The target was an HPt domain-containing protein from an Alphaproteobacteria bacterium.

Target sequence: MGYDVDVIDLDMLKQVQTLLKERWPELVDGYLESATTYIDNIKNGLVDGDAHVVSSNAHPLKSSSSGIGIVSVGEIAGAIEDGAKGAIENGADMSHLDDLVLLLDDAFQRAVPRLRATVGECASV

Starting antibody Fv, with each chain numbered sequentially: VH: QVQLQESGPGLVKPSETLSLTCTVSGGSIRSSFLSWIRQPPGKGLEWIGYILSAGVANYNPSLKSRVTISVDTSKKQFSLKLSSVTAADTAVYYCARRAVSRDEIRSIIWGQGTMVTVSS VL: QSALTQPASVSGSPGQSITISCTGTSSDIGGSNSISWYQQHPGKAPKFMIYDVSKRASGVSNRFSGSKSGNTASLTISGLQAEDEADYYCSSLGPKRIIAFGGGTKLTVL

Backbone model:
């Protein structure tokens, strides 16, 4: 089914932001750094035909994204994980993951400025 | 409507580096497979390589030691460098872009091609 | 990875059907679902026609169809027309996601 690349659960995002207070910028920086690494590993795994690398990086990306309300990244990462597990279990071709990986990249690049804006909401501007 | 245009020198001396740029207009370069393909005069198509728009590249093994593809998403450009050229590298060079199709129909847009001649 | 094998030329008369073959190995054709076909008229860039073995690209006539059997992919053009005269290339996405092209087939419409 089609995936929306621009969905953030704003209530969940605000709840986590409120909980962490002055530590929120550190969480955002950590998430963006880790997610960047996971996405790069997924792309390399796809190019190499390595379904284990794809699956093992999609799983933590799904969990971390969903946990702070980055819905689009979490859902697309979940679909990638499921497809990679299918390739592991029965040797299925991973070519159907090509579009999902492109959508994942788009969703993440859309989320980056939205997350960074939450760090920059201090009244100095 | 997305369009691609190759640019670069049409004449390159043997042993030098062939350098081409593809400029994408009419749309974003994000979330794309960005490819270089060449065709020697009167011969068939040869895939050189592709790059995912976020910087992961894959190359034709026969050219891998001499080829680099790079992308600048903010300029909507991607480039080809092919080092240590010989007359065998004389060809029409094409760039091509495949983006995610949201209509479930895939399309690939090709540039018009640019002739590069390797000659003394 | 070697180039895929296509006949150098095929010919047909207007209104007939013709088939262009593309033969490879089990790794580049038999086991691959990522097989594409391109049409190239003289002096022009290739045009994307068929992908994923049998799916037509945007704007491609249903006179063009693709199939695969064993290690051979096929492009069939029905109701042959003069403008179908061109070079045709197959391609596959093989192991390690390396793209291979066939040598090309010149179609002549007599």
């Amino acid at each position: 089914m089609g995936y929306d690349v621009d969905v953030i659960d704003l209530d969940m995002l605000k709840q986590v932001q409120t909980l962490l207070k002055e530590r929120w910028p550190e969480l955002v920086d950590g998430y963006l750094e880790s997610a960047t690494t996971y996405i790069d590993n997924i792309k390399n795994g796809l190019v190499d035909g390595d379904a284990h690398v794809v699956s093992s990086n999609a799983h933590p990306l799904k969990s971390s994204s969903s946990g702070i309300g980055i819905v689009s990244v979490g859902e697309i990462a979940g679909a990638i994980e499921d497809g990679a597990k299918g390739a592991i279990e029965n040797g299925a071709d991973m070519s159907h993951l090509d579009d999902l990986v492109l959508l994942l990249d788009d969703a993440f690049q859309r989320a980056v400025p939205r997350l960074r804006a939450t760090v920059g909401e201090c009244a100095s501007v | 409507q997305v369009q691609l245009q190759e640019s670069g020198p049409g004449l390159v001396k043997p042993s030098e580096t062939l350098s081409l740029t593809c400029t994408v207009s009419g749309g974003s370069i994000r979330s794309s497979f960005l490819s270089w393909i060449r065709q020697p005069p009167g011969k068939g198509l040869e895939w050189i390589g592709y790059i995912l728009s976020a910087g992961v590249a894959n190359y034709n093994p026969s050219l891998k030691s001499r080829v680099t593809i790079s992308v600048d998403t903010s300029k909507k450009q991607f480039s080809l460098k092919l080092s240590s050229v010989t007359a065998a590298d004389t060809a029409v060079y094409y760039c091509a872009r495949r983006a995610v199709s949201r209509d479930e129909i895939r399309s690939i847009i090709w540039g018009q091609g640019t002739m590069v001649t390797v000659s003394s | 990875q070697s180039a895929l094998t296509q006949p150098a030329s095929v010919s047909g008369s207007p209104g007939q059907s013709i088939t262009i073959s593309c033969t490879g190995t089990s790794s580049d054709i038999g086991g691959s679902n990522s097989i594409s076909w391109y049409q190239q008229h003289p002096g022009k860039a290739p045009k994307f026609m068929i992908y994923d073995v049998s799916k037509r690209a945007s704007g491609v006539s249903n006179r063009f169809s693709g199939s695969k059997s064993g290690n051979t992919a096929s492009l069939t053009i029905s109701g042959l027309q003069a403008e179908d005269e061109a070079d045709y290339y197959c391609s596959s996405l093989g192991p390690k996601r390396i793209i291979a092209f066939g040598g090309g087939t010149k179609l002549t419409v007599l």

All structures and binding effects here are model predictions, and experiments might show something different.

The first step was light R97→M. This CDR-L3 arginine lay against target L46 and V47, hydrogen-bonded to the L46 backbone and formed a salt bridge with D98. The prediction: probably a far worse binder. The variant could not be placed on the target with confidence, so the starting design remained the running best. Methionine can make neither polar interaction, and this version of the binder presumably depended on them.

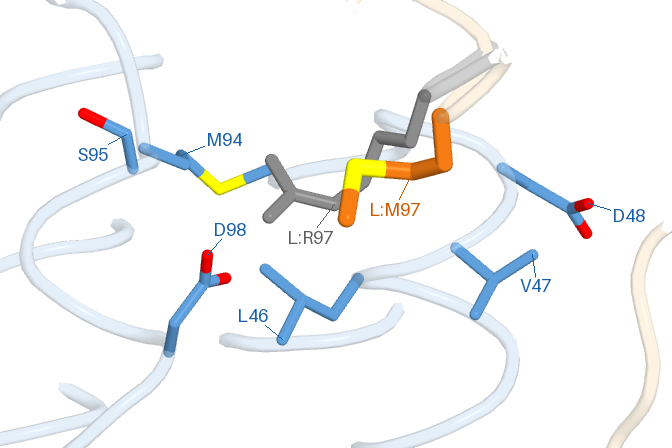
Light R97→M laid onto the earlier design's pose near target L46, V47 and D98, with the old side chain gray, the new one orange and target residues blue. The close-ups each come from a single predicted structure, whose polar contacts are dashed; the text counts only contacts that most of the models share.

Step 2 was light L93→K/P95→K, also in CDR-L3. L93 only grazed target D98, and P95 had no consistent partner. Set against the running best, the variant's predicted affinity came out ahead, and both mutations were kept. K93 formed a salt bridge with D98, K95 brushed target G91, and heavy R106 picked up a bridge to target D99. Extra positive charge probably suited this acidic patch, though the two lysines were not tested separately.

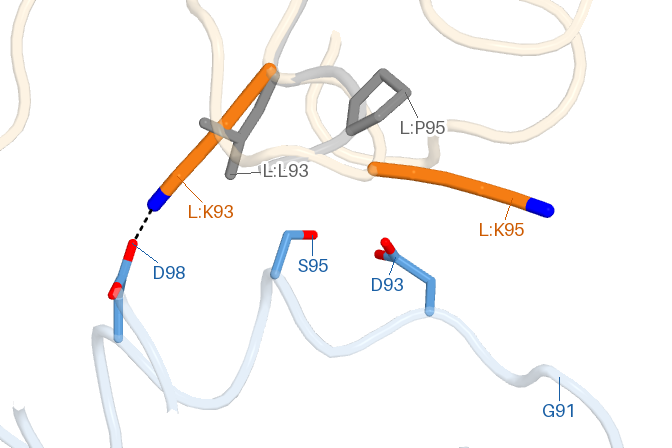
Light L93→K/P95→K near target G91, S95 and D98, with the old binder laid onto the new pose.

Step 3 combined heavy S32→R/A57→D. S32 in CDR-H1 had slight contact with target L102, as did A57 in CDR-H2 with target V47. The variant lost affinity in the prediction and was dropped. Both new side chains stayed just as peripheral, while heavy S31 settled against target D106. These contacts did not explain the loss.

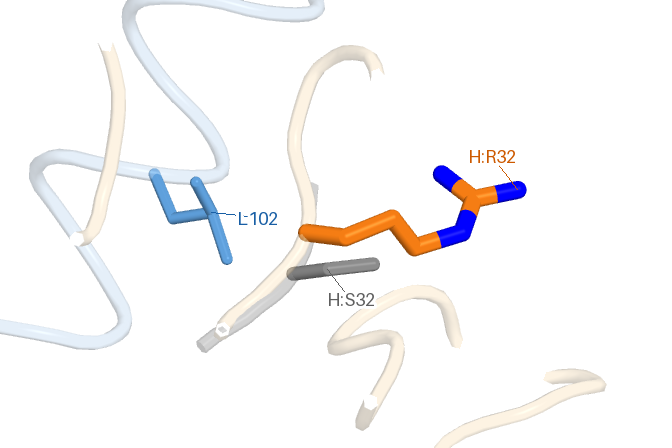
Heavy S32→R beside target L102.

Step 4 was heavy R30→S/V100→I. R30 in CDR-H1 by now only skimmed target D106, Q109 and R110, while V100 in CDR-H3 nestled against D99, L102 and L103. Computationally, this was probably a neutral change, and it was not kept. S30 held no contact, and I100 rested on L102 alone. Heavy Y50 gained packing on target D98 as heavy V56 lost it on V47, so the small shifts may have cancelled.

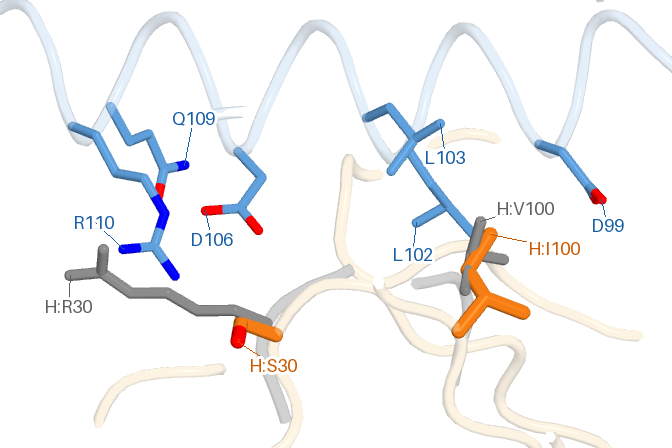
Heavy R30→S/V100→I with target D99, L102, L103, D106, Q109 and R110.

In step 5 the mutations were heavy R98→K and light G31→R. The CDR-H3 arginine bridged to target D99, and the CDR-L1 glycine sat at the fringe, near target D93. Modelled affinity came out behind the running best, which stood. Neither new residue found a stable partner. Lysine kept the charge but perhaps lacked the reach and broad hydrogen-bonding head that let arginine hold D99, although the light mutation could also have contributed.

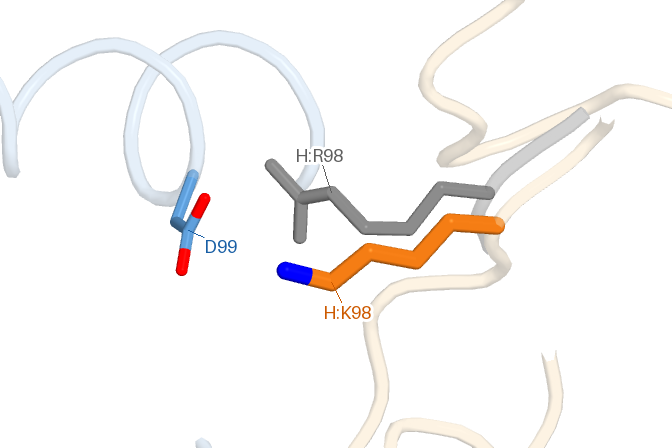
Heavy R98→K beside target D99.

Step 6 paired heavy E104→N with light R97→M. E104 in CDR-H3 had no lasting contact, and R97 still engaged target L46, V47 and D98. This variant gained a great deal of predicted affinity and became the running best. N104 lay against target G2 and hydrogen-bonded to the Y3 backbone, while M97 fitted against L46, S95 and D98. Heavy R30 also reached target Q109, and heavy S31 hydrogen-bonded to D105.

The same methionine had been very costly in step 1, so context mattered. Light K93 now supplied its own bridge to D98, which may have freed position 97 for nonpolar packing. Removing the glutamate may also have eased repulsion from an acidic target. Neither mutation was tried alone on this background, so the gain belonged to the pair.

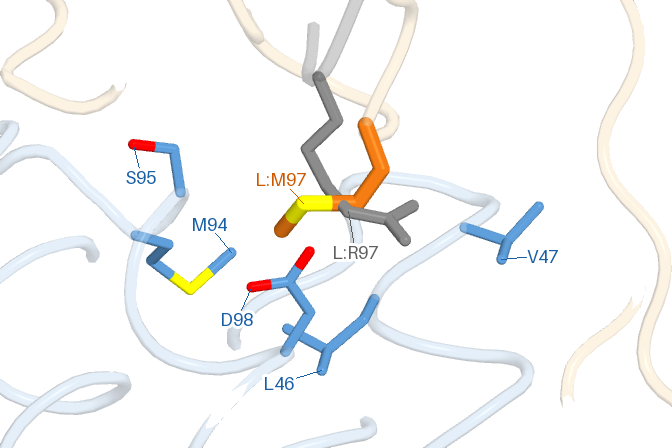
Light R97→M among target L46, V47, M94, S95 and D98.

Step 7 was light G31→S, at the glycine that just reached target D93. The modelled verdict was probably no real change in binding, and glycine stayed. Serine was equally marginal. Heavy N104 gained packing on target L103, while several contacts dropped out, including the heavy R98 bridge to D99, so losing that bridge was not always costly.

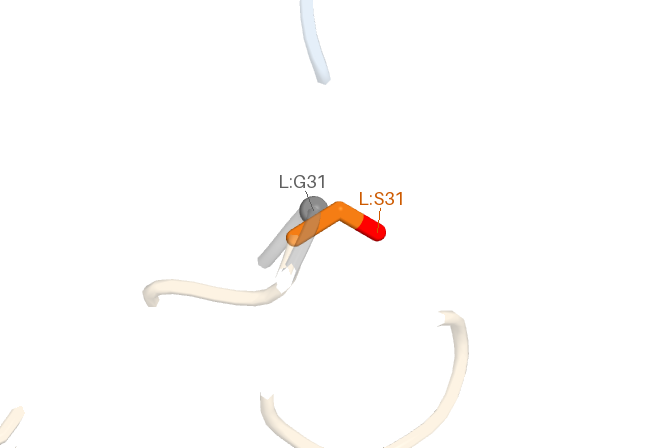
Light G31→S, with no target residue close enough to be drawn.

Step 8 was heavy F33→Y/R98→Y. F33 in CDR-H1 rested on target D98 and L102, and R98 bridged both D98 and D99. Against the running best, computed affinity came out far behind, and the pair was discarded. Y33 retained the packing and added a hydrogen bond to the D98 backbone, but Y98 scarcely reached D99. Heavy S31, V100 and N104 each lost some packing too. Giving up the charge that served both aspartates was the likeliest cause, though the added hydroxyl at 33 could not be cleared.

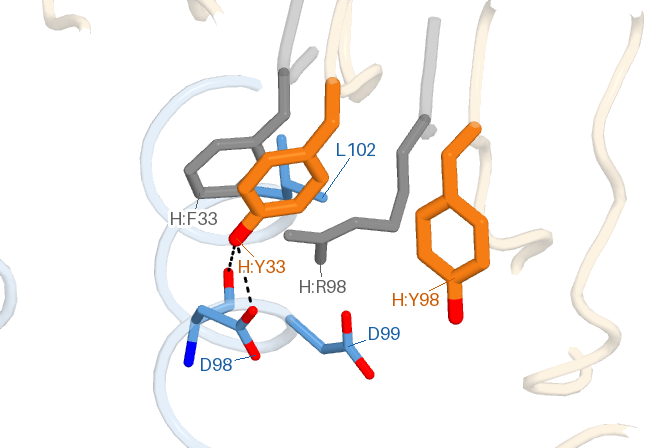
Heavy F33→Y/R98→Y with target D98, D99 and L102.

Step 9 tried heavy S32→R/S101→D, two serines that lightly brushed target L102 and L103, respectively. The variant kept its predicted affinity and was not adopted. Both replacements remained at the margin. Heavy R30 and N104 lost some packing, perhaps offset by heavy R102 no longer sitting close to the like-charged target R110. Since R32 was tolerated here, A57→D became the stronger suspect in step 3, although the backgrounds differed.

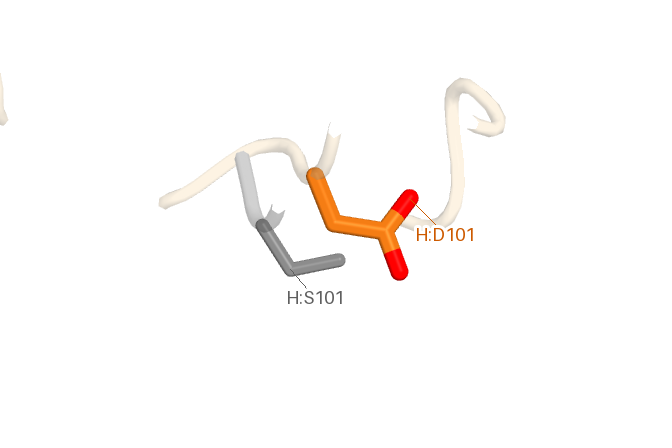
Heavy S101→D, with no target residue near enough to be shown.

Step 10 was heavy N58→F, at a CDR-H2 asparagine lying against target V47. The prediction was probably a weaker binder, so asparagine stayed. The ring covered both L46 and V47, and heavy F33 and Y50 gained contacts. However, heavy S31 traded its hold on target D105 for a hydrogen bond to D106, and heavy R30 left Q109. The bulkier side chain may have nudged the binder enough to unsettle CDR-H1.

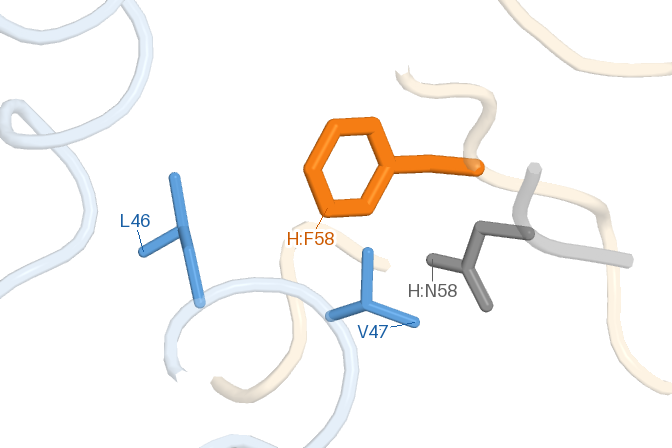
Heavy N58→F beside target L46 and V47.

Step 11 was heavy S32→D/L52→Q. S32 was on the edge of target L102, and L52 in CDR-H2 leaned on target K43. Predicted affinity came out behind, leaving the running best unchanged. The binder took a different pose, with Q52 against L102 and hydrogen-bonded to its backbone, and D32 without a partner. Either the loss of a nonpolar contact or a new carboxylate near an acidic helix could have prompted the move.

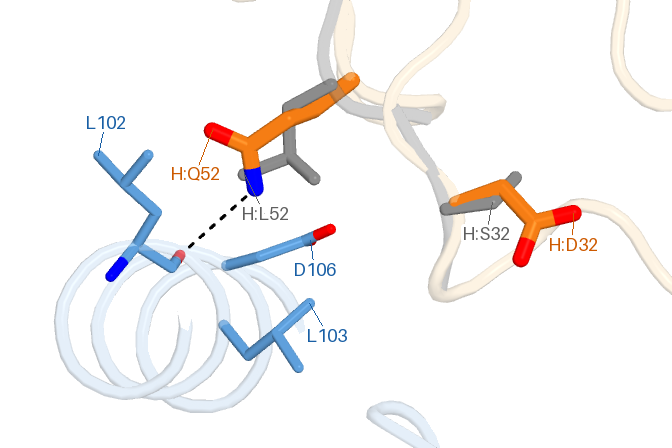
Heavy S32→D/L52→Q near target L102, L103 and D106, with the old binder laid onto the new pose.

Step 12 was heavy V56→K, at a CDR-H2 valine touching target K43, N44 and V47. The variant gained modelled affinity and became the running best. Lysine ran along N44, V47 and D48 and formed a salt bridge with D48. Heavy Y50 and L52 closed onto V47, while light K93, K96 and M97 each gave up a contact. Lysine probably suited the site because its aliphatic stem preserved packing while its tip reached a carboxylate.

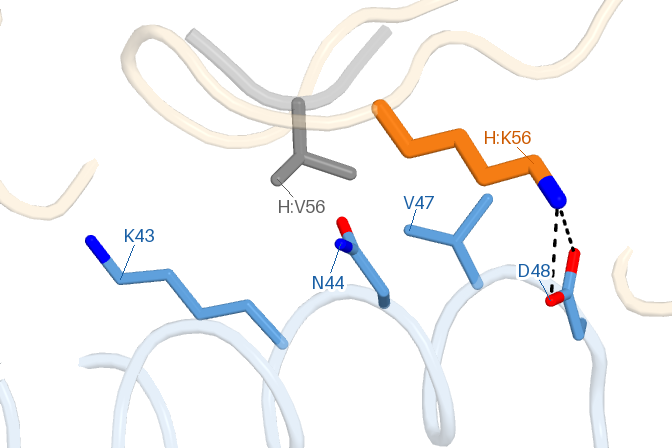
Heavy V56→K with target K43, N44, V47 and D48.

Step 13 was heavy F33→Y/R98→F. F33 still lay on target D98 and L102, and R98 packed against D98 while bridging it and D99. By prediction, this was probably a much poorer binder, and it was dropped. No reliable pose emerged. As in step 8, an uncharged ring facing two aspartates seemed the likely problem, but both variants also carried Y33.

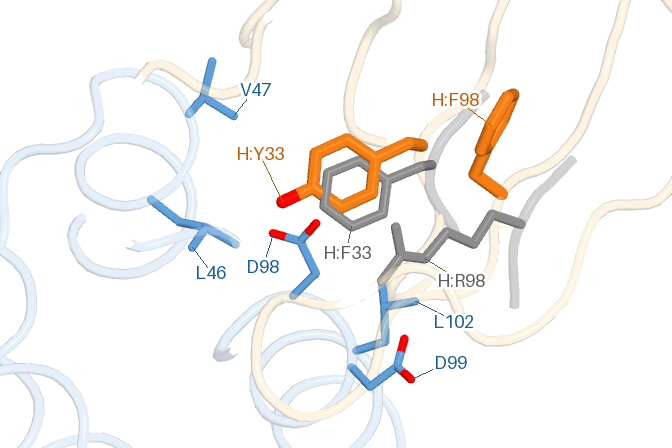
Heavy F33→Y/R98→F laid onto the earlier design's pose near target D98, D99 and L102.

Step 14 was heavy L52→I, where leucine contacted target K43 and V47. Computed affinity came out even with the running best, and leucine was retained. Isoleucine kept both contacts and added L102, while heavy S53 and light K93 gained backbone hydrogen bonds to target K43 and S95. Either aliphatic shape apparently served.

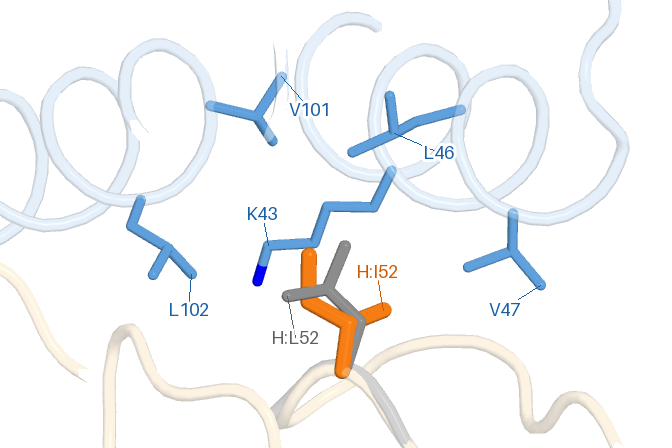
Heavy L52→I near target K43, V47 and L102.

The best design overall came from step 12 and carried heavy V56→K/E104→N and light L93→K/P95→K/R97→M. It had a confidently modelled interface and was predicted to bind far better than the start.

Final sequence: VH: QVQLQESGPGLVKPSETLSLTCTVSGGSIRSSFLSWIRQPPGKGLEWIGYILSAGKANYNPSLKSRVTISVDTSKKQFSLKLSSVTAADTAVYYCARRAVSRDNIRSIIWGQGTMVTVSS VL: QSALTQPASVSGSPGQSITISCTGTSSDIGGSNSISWYQQHPGKAPKFMIYDVSKRASGVSNRFSGSKSGNTASLTISGLQAEDEADYYCSSKGKKMIIAFGGGTKLTVL

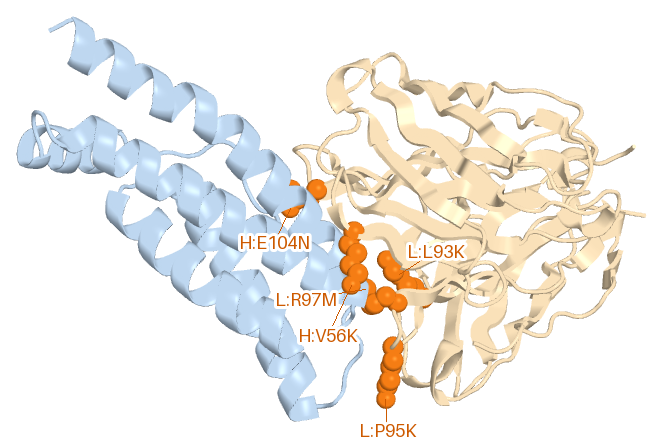
The whole final complex, with the target pale blue, the binder pale orange and side chains that differ from the start as orange spheres.

For this target, the predictions favored positive side chains placed within reach of its aspartates: heavy R98 at D98 and D99, light K93 at D98, heavy R106 at D99, heavy K56 at D48 and heavy R102 at D6. Alongside these they favored nonpolar packing, with heavy F33 and V100 on target L102, and heavy Y50, heavy L52 and light M97 around target L46 and V47. Small, neutral polar residues suited the edges, with heavy S31 at target D105 and D106, heavy N58 at the V47 backbone and heavy N104 at the Y3 backbone.

The predictions argued against replacing heavy R98, since every variant that did so fared worse, though always with a second mutation. They also disfavored phenylalanine at heavy 58, the pairs that put aspartate at heavy 32 or 57, and removing light R97 without the accompanying light-chain lysines and heavy N104. Adding arginine at the fringe, where it found no acidic partner, brought no predicted gain.